A lysine projects from a helix at the edge of this binding site, where acidic and polar side chains of the starting binder gather around its positive charge. It belongs to the target, a DUF3783 domain-containing protein from Lachnotalea sp. AF33-28, and the binder is a helical miniprotein of 83 residues. Every structure and outcome here comes from computer prediction, not from measurement at the bench.

Target sequence: MNMKVKKELILYYHPLEEAGARRAFAVFERLGIPAVLVNRQDITQQIGCLAGLPGFGKKPVPDELPEIREEVMVLSDIGGARLDDLLAALKEAQIPRIELKAVVTDTNKKWKFYQLYEELRKENFLMRTRRPQ

Starting binder sequence: QTREELEEELEEAIEDFRAREIIVLRDYLQDIKRAKAKGEDDEKARELEEEMEEIMEMFEERLEEIVEEFEEKMEAAADHDDQ

The two are predicted to dock like this:
Amino acid sequence: MNMKVKKELILYYHPLEEAGARRAFAVFERLGIPAVLVNRQDITQQIGCLAGLPGFGKKPVPDELPEIREEVMVLSDIGGARLDDLLAALKEAQIPRIELKAVVTDTNKKWKFYQLYEELRKENFLMRTRRPQ
Amino acid sequence: QTREELEEELEEAIEDFRAREIIVLRDYLQDIKRAKAKGEDDEKARELEEEMEEIMEMFEERLEEIVEEFEEKMEAAADHDDQ
């Protein structure tokens, strides 16, 4: 009965912040996908808050912030053919593979951004160390 | 924590894991598609396919680990309730 309007959104973090994000944001803009640049001060916020989901408010920012040393791309309401379009466009623009990627889920929307990063980093390390040579 | 709550947490963990698995695999499929479309060496496309197969195996192993972790939590919860 009620059709939900898709609200596509990308949460993108780069260690060099705006300067490092320009090429990827050009791709997002070309595809018409809204994107939020997650800055270092936002990494302790919940994914749901950064994604603008109902029920998530901004929390105080602690004095000491964890460090994120890699690009992270988190996708909200982007799947199927649109996900394929996004991935293809990034490769066509010759942007190197962004290793740490996730979609927003009912589970991870409750996590802080840096907590998702840590989980993705552990998973990526396991994939690389278990490949046969 | 109840068994029902832990089972719901397991279902959510599996769903989250599958969502991540899909992104990784689609990313590899795009690389393979591009390598084949450029008429690049069959060796490059084959190398990417082998990497994707290895990653699929690792996802299976990781899923098994997730299930085992939750089974341990359910056992611990049952022992705690006996007190």

That lysine is Lys91. The binder's first helix runs past it and across a strand containing target Lys101, Ala102 and Val103, while the second helix meets target Met127, Arg130 and Arg131. Below, residues numbered up to 65 are the binder's and higher numbers are the target's. Each mutant is built on and compared with the current lead, the best design so far.

Phe17Val is predicted to improve binding and becomes the current lead. The phenylalanine only grazes target Glu123, and valine makes no lasting contact. Nearby, binder Asp16 gains packing against Thr107 and Arg20 against Ala102, although the second helix gives up some contacts. Removing a bulky ring may let the first helix settle more closely.

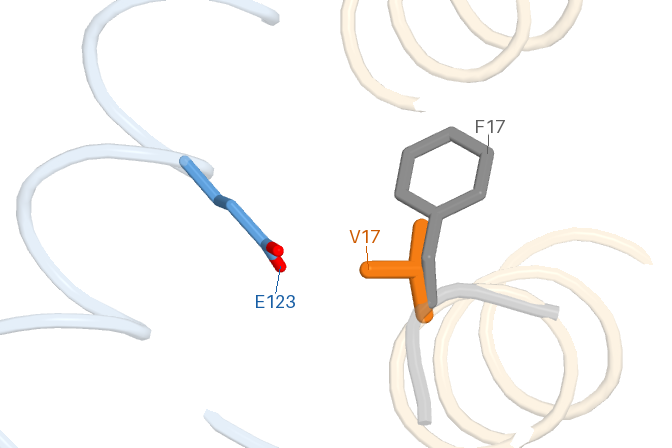
Phe17Val beside target Glu123, with the old side chain in gray, the new one in orange and target residues in blue. These views use one predicted model apiece and draw its polar contacts as dashes; the description keeps to bonds found in a majority of the models.

Arg20Lys with Glu54Gln scores below the current lead. Arg20 packs against target Ala102 and forms a salt bridge with Glu123, whereas lysine rests on Leu120. Gln54 still lies against Arg130 but loses the salt bridge and backbone hydrogen bond. Either mutation could be responsible, but lysine evidently does not reproduce arginine's contacts despite sharing its charge.

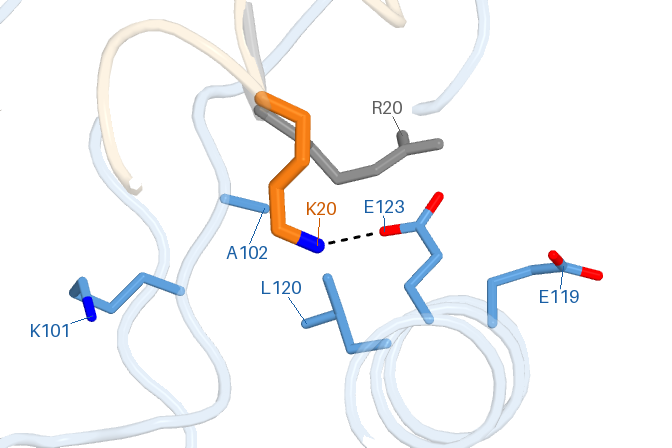
Arg20Lys near target Ala102, Leu120 and Glu123.

Glu12His leaves predicted affinity about the same. Glu12 sits near the like-charged target Asp106 and makes a backbone hydrogen bond with Thr107, which histidine merely brushes. Relief from repulsion may offset the lost bond. Like the other neutral mutants, this one is not carried forward.

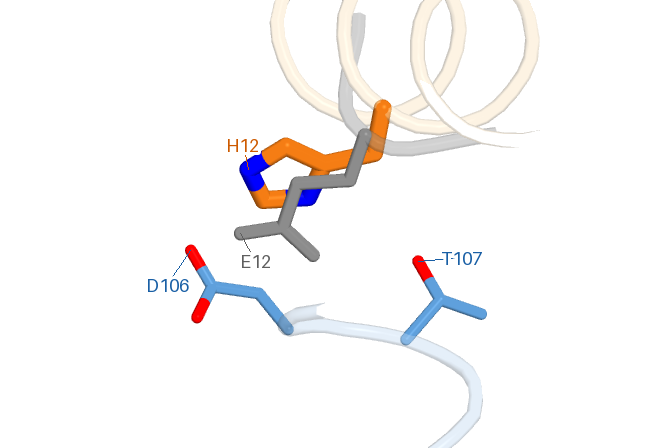
Glu12His beside target Asp106 and Thr107.

Ile23Ala with Asp27Trp is expected to reduce affinity sharply, and the mutant cannot be placed on the target with confidence. In the current lead, Ile23 covers target Lys101, Ala102 and Val103, while Asp27 pairs with Lys91, Arg97 and Lys101. Shrinking a hydrophobic anchor and putting a large neutral ring among positive charges are both plausible causes.

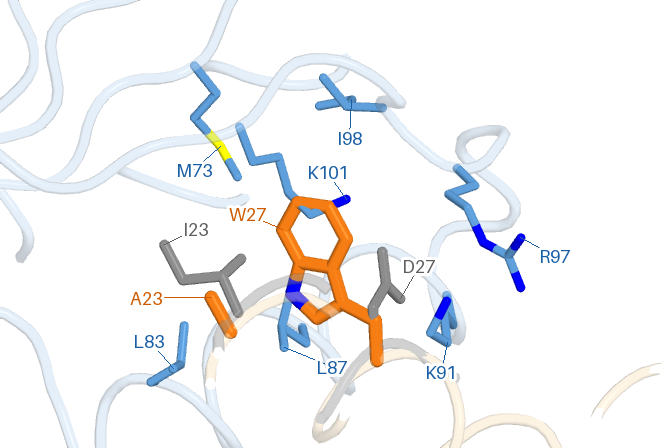
Ile23Ala and Asp27Trp laid onto the earlier design's pose, near target Leu87, Lys91, Arg97 and Lys101.

Tyr28Ala scores level with the current lead. Tyrosine hydrogen-bonds to target Arg97 and Arg131, while alanine hardly reaches Arg97. Binder Glu51 picks up a salt bridge with Arg97, which may compensate. A residue with good contacts can still be dispensable.

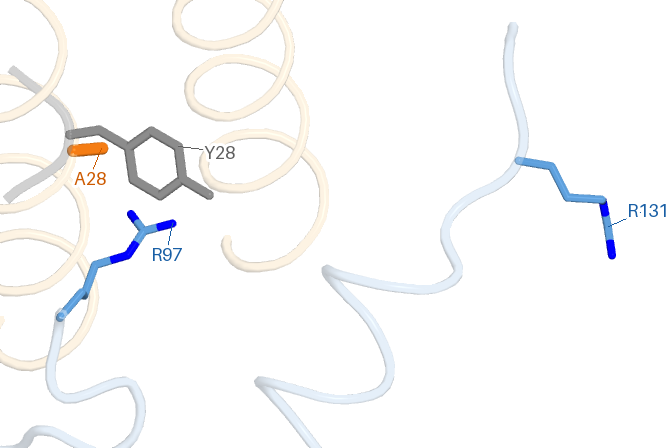
Tyr28Ala beside target Arg97 and Arg131.

For Asp16Glu, predicted binding is essentially unchanged. The longer acid keeps the hydrogen bonds to target Thr105 and Asn108, and shifts its packing from Thr105 and Thr107 to Asn108 and Trp111. There seems to be room for an extra methylene when the carboxylate stays.

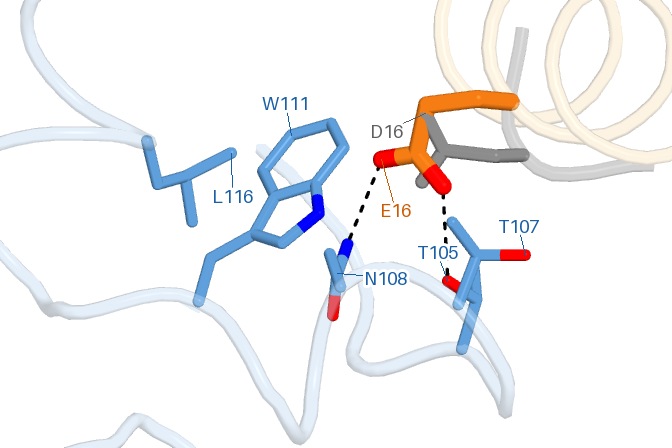
Asp16Glu among target Thr105, Thr107, Asn108 and Trp111.

Gln30Met with Asp31Asn underperforms badly in silico. Methionine adds packing against target Leu87 but loses glutamine's hydrogen bond to the Asp84 backbone. Asn31 offers a hydrogen bond to Lys91 in place of salt bridges to Lys91 and Arg97, and binder Asp27 also loses its bridge to Lys91. Weakened charge pairing is a likely cause, though neither mutation is tested alone.

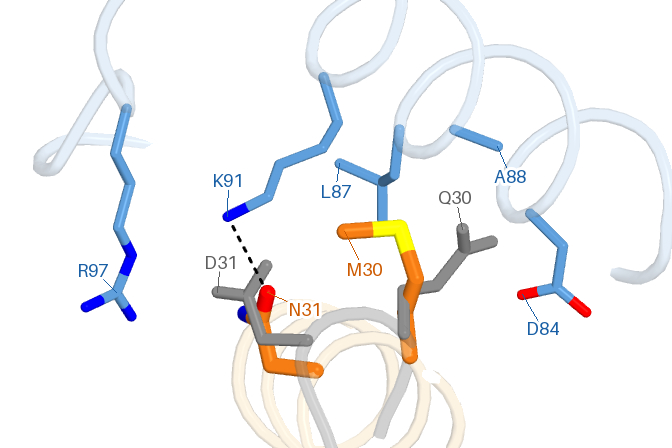
Gln30Met and Asp31Asn near target Asp84, Leu87, Lys91 and Arg97.

Arg20Ala with Arg26His is predicted to impair binding severely, leaving no reliable bound structure. In the current lead, Arg20 pairs with target Glu123, and Arg26 lies against Leu83 while pairing with Asp84. Alanine and histidine lack arginine's reach and dependable charge, so both salt bridges are probably forfeited.

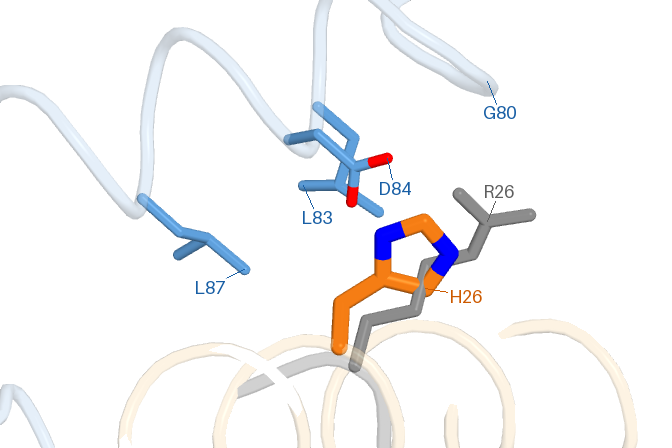
Arg26His near target Gly80, Leu83, Asp84 and Leu87.

Glu61Asp makes little difference in silico. The shorter acid on the second helix still pairs with target Arg130, whose flexible side chain can presumably adjust. Binder Glu54 loses its own bridge to that arginine without evident cost.

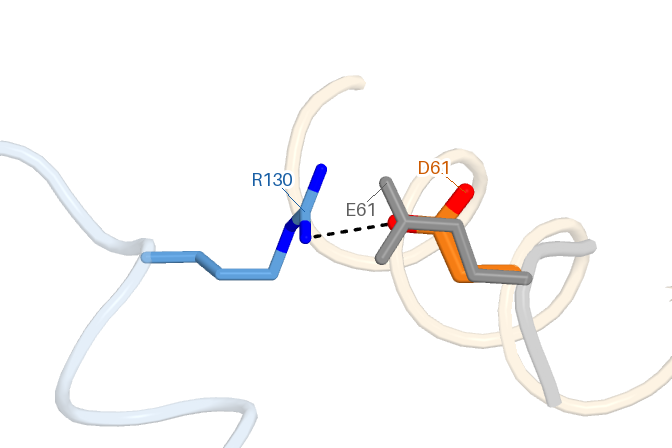
Glu61Asp beside target Arg130.

Arg34Leu is expected to leave affinity much as it is. Arginine packs against target Lys91, whereas leucine scarcely meets it. This contact, toward the end of the first helix, appears to contribute little.

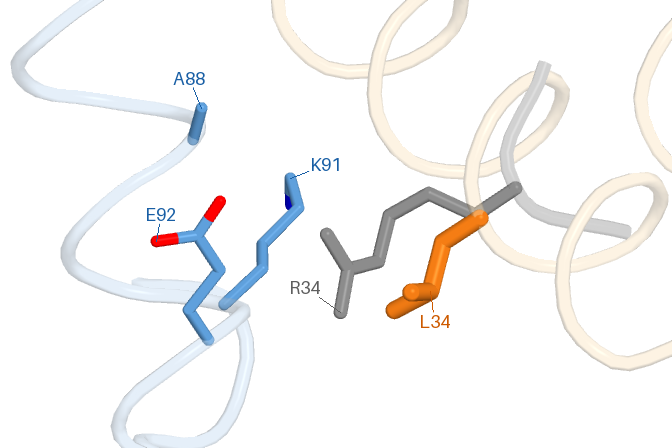
Arg34Leu near target Ala88, Lys91 and Glu92.

Arg20Tyr underperforms the current lead in silico. The ring packs against target Leu120 and Glu123 but gives up the Ala102 contact and the salt bridge. Binder Arg62 pairs with Glu123 instead, without rescuing the mutant. This single mutation, together with the lysine and alanine mutants, suggests that position 20 needs arginine's combination of length and charge.

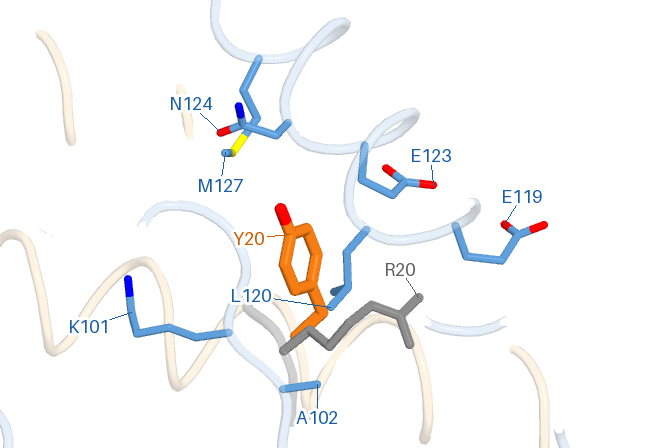
Arg20Tyr near target Ala102, Leu120 and Glu123.

Asp16Tyr with Asp31Glu scores far below the current lead. Tyrosine trades hydrogen bonds to target Thr105 and Asn108 for packing against Asn108, Trp111 and Leu116. Glu31 keeps the bridge to Lys91 but loses the one to Arg97, as Asn31 did. Lost polar contacts at either position could explain the drop.

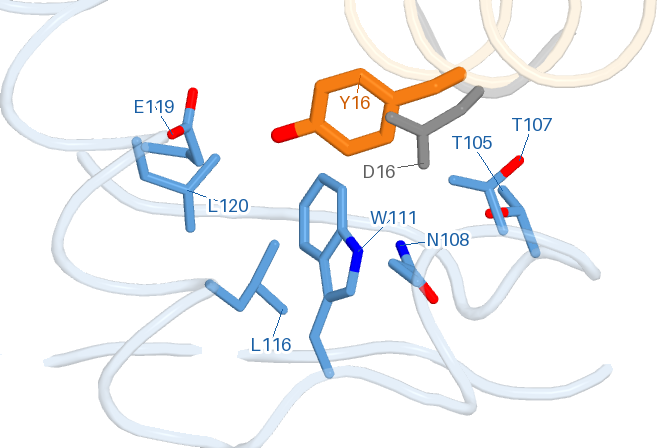
Asp16Tyr near target Thr105, Asn108, Trp111 and Leu116.

Glu12Tyr with Asp16Thr is predicted to impair binding greatly. The binder shifts, so that Tyr12 lies on target Trp111 and Thr16 moves from the Thr105 region to Glu119, Leu120 and Glu123. Binder Arg20 loses its salt bridge. An acid at position 16 may help hold the helix in register, although the new tyrosine could also draw it away.

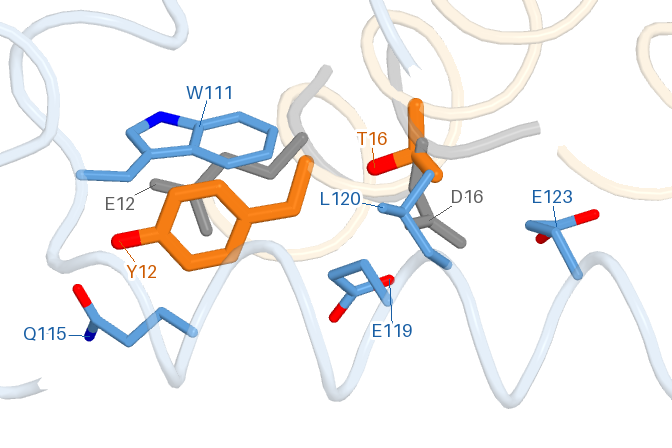
Glu12Tyr and Asp16Thr near target Trp111, Glu119, Leu120 and Glu123, with the old binder laid onto the new pose.

Val24Phe neither outperforms nor underperforms in silico. The ring packs against target Met127, which valine only skims, but binder Asp27 loses packing against Lys101 and Tyr28 its hydrogen bond to Arg97. The gains and losses may cancel.

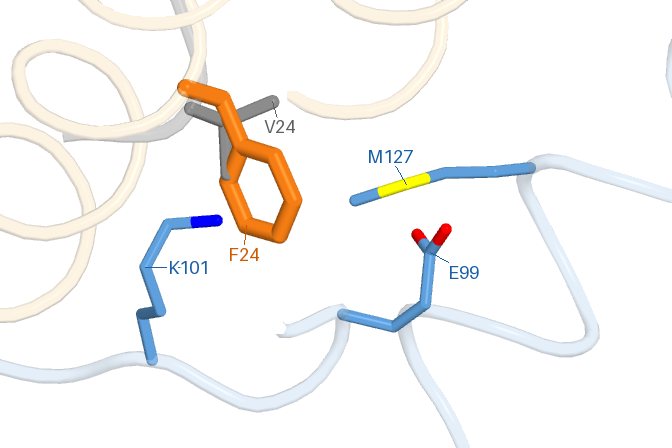
Val24Phe near target Glu99, Lys101 and Met127.

Val24Ile with Glu57Arg also has little effect on predicted affinity. Isoleucine likewise reaches target Met127, while Arg57 gives up a salt bridge with Arg130 and hardly touches it. The charge reversal may be tolerated because binder Glu54 and Glu61 still pair with that arginine.

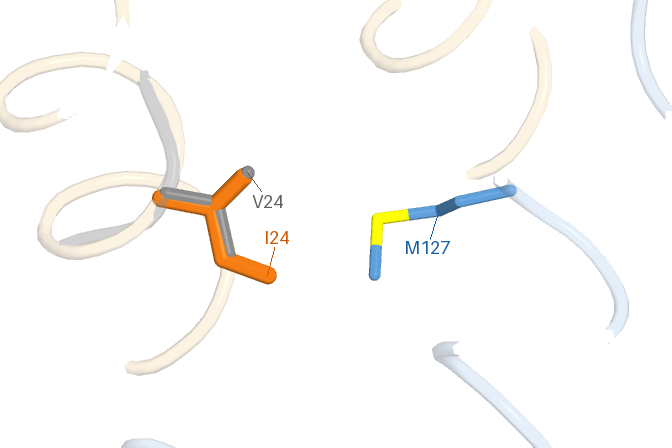
Val24Ile beside target Met127.

Glu50Met with Glu51Thr scores on a par with the current lead. Position 50 makes no stable contact before or after, and Thr51 loses glutamate's packing and salt bridge with target Arg131. That bridge seems optional, perhaps because exposed charges are already well solvated by water.

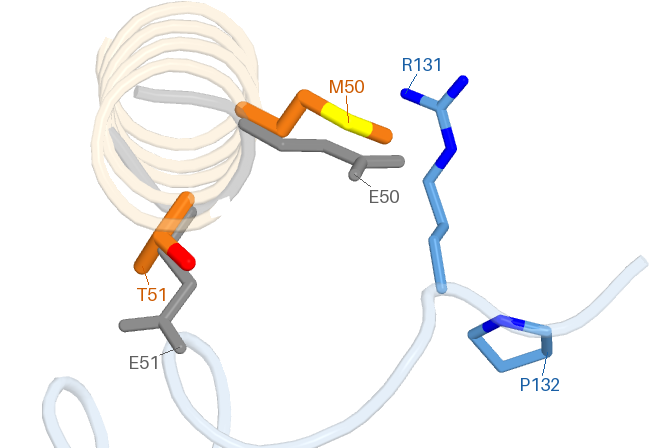
Glu50Met and Glu51Thr near target Arg131 and Pro132.

With Glu54Ile, expected affinity holds steady. Isoleucine packs against target Arg130 and Pro132, replacing the salt bridge and backbone hydrogen bond to Arg130. Since this acid can be spared, the lysine becomes the likelier culprit in Arg20Lys with Glu54Gln, although isoleucine's extra packing may mask a loss.

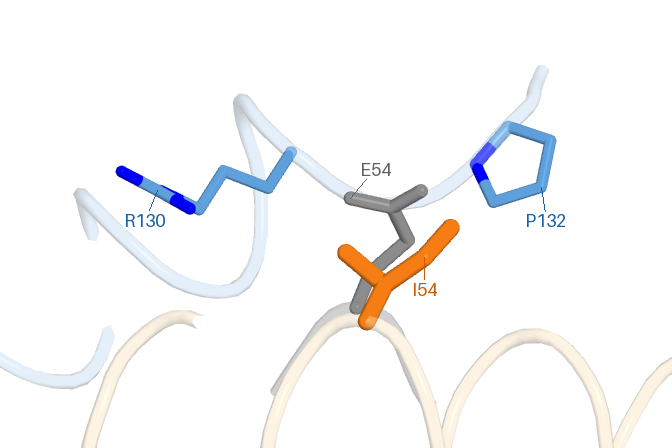
Glu54Ile beside target Arg130 and Pro132.

Glu12Thr with Ala37Arg is expected to enhance affinity and becomes the current lead. Thr12 removes the like charge near target Asp106 and only brushes Thr107, while position 37 makes no lasting contact either way. Binder Asp16 moves its hydrogen bonding from Thr105 and Asn108 to Thr107, Arg20 gains a bond to the Lys101 backbone, and Arg62 pairs with Glu123. Glu12His also removed the charge without benefit, so that alone does not explain the gain, and neither mutation can take sole credit.

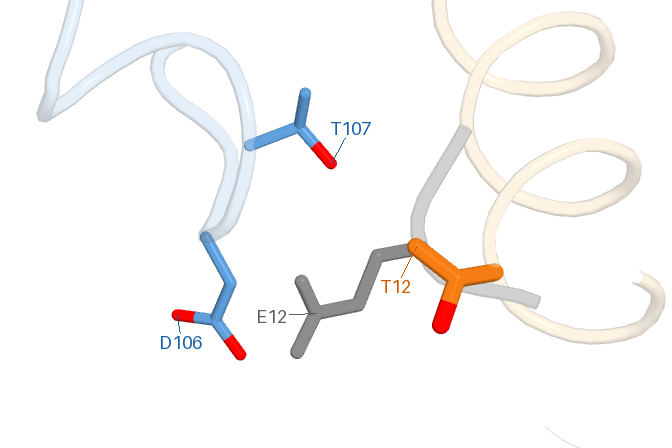
Glu12Thr beside target Asp106 and Thr107.

Arg62His with Glu65Asp scores below this lead and is set aside. Histidine turns the salt bridge with target Glu123 into a hydrogen bond, and binder Arg20 loses its bond to the Lys101 backbone. Position 65 has no stable contact in either form, which points to position 62, though aspartate could also weaken the helix.

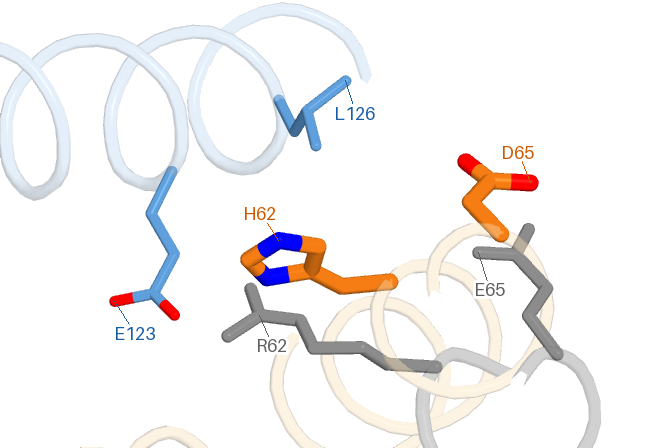
Arg62His and Glu65Asp near target Glu123 and Leu126.

The best design overall carries Glu12Thr, Phe17Val and Ala37Arg. It scores far above the starting binder and has a confidently modelled interface, even though none of the new side chains makes substantial contact with the target.

Final binder sequence: QTREELEEELETAIEDVRAREIIVLRDYLQDIKRAKRKGEDDEKARELEEEMEEIMEMFEERLEEIVEEFEEKMEAAADHDDQ

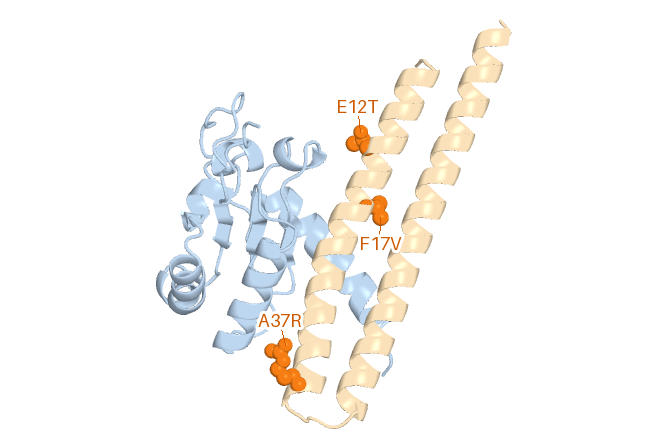
The final complex, with the target in pale blue, the binder in pale orange and side chains that differ from the start as orange spheres.

For this target, the predictions favor a first helix with a hydrophobic center and well-matched charges on either side. That means Ile23 against the target strand, Asp27 and Asp31 facing Lys91, Arg97 and Lys101, Arg26 facing Asp84, and Arg20 facing Glu123. Position 16 suits either acid near target Thr105 to Asn108, and Gln30 lies against Ala88 and Lys91. Among these, only Arg20 is shown to matter by a single mutation, and the case for the others rests on paired mutations and contacts.

On the second helix, the favored design keeps Arg62 near target Glu123 and hydrophobic Ile55 and Met58 against Met127, although those two are never varied. Individual acids facing Arg130 and Arg131 appear replaceable, as do binder Tyr28 and Arg34, and position 24 accepts larger hydrophobic side chains. The predictions argue against shrinking Ile23, removing the first helix's central charges, or putting aromatic rings at 16, 20 or 27. They favor keeping that core intact and adjusting its margins, with smaller side chains at 12 and 17 and arginine at 37.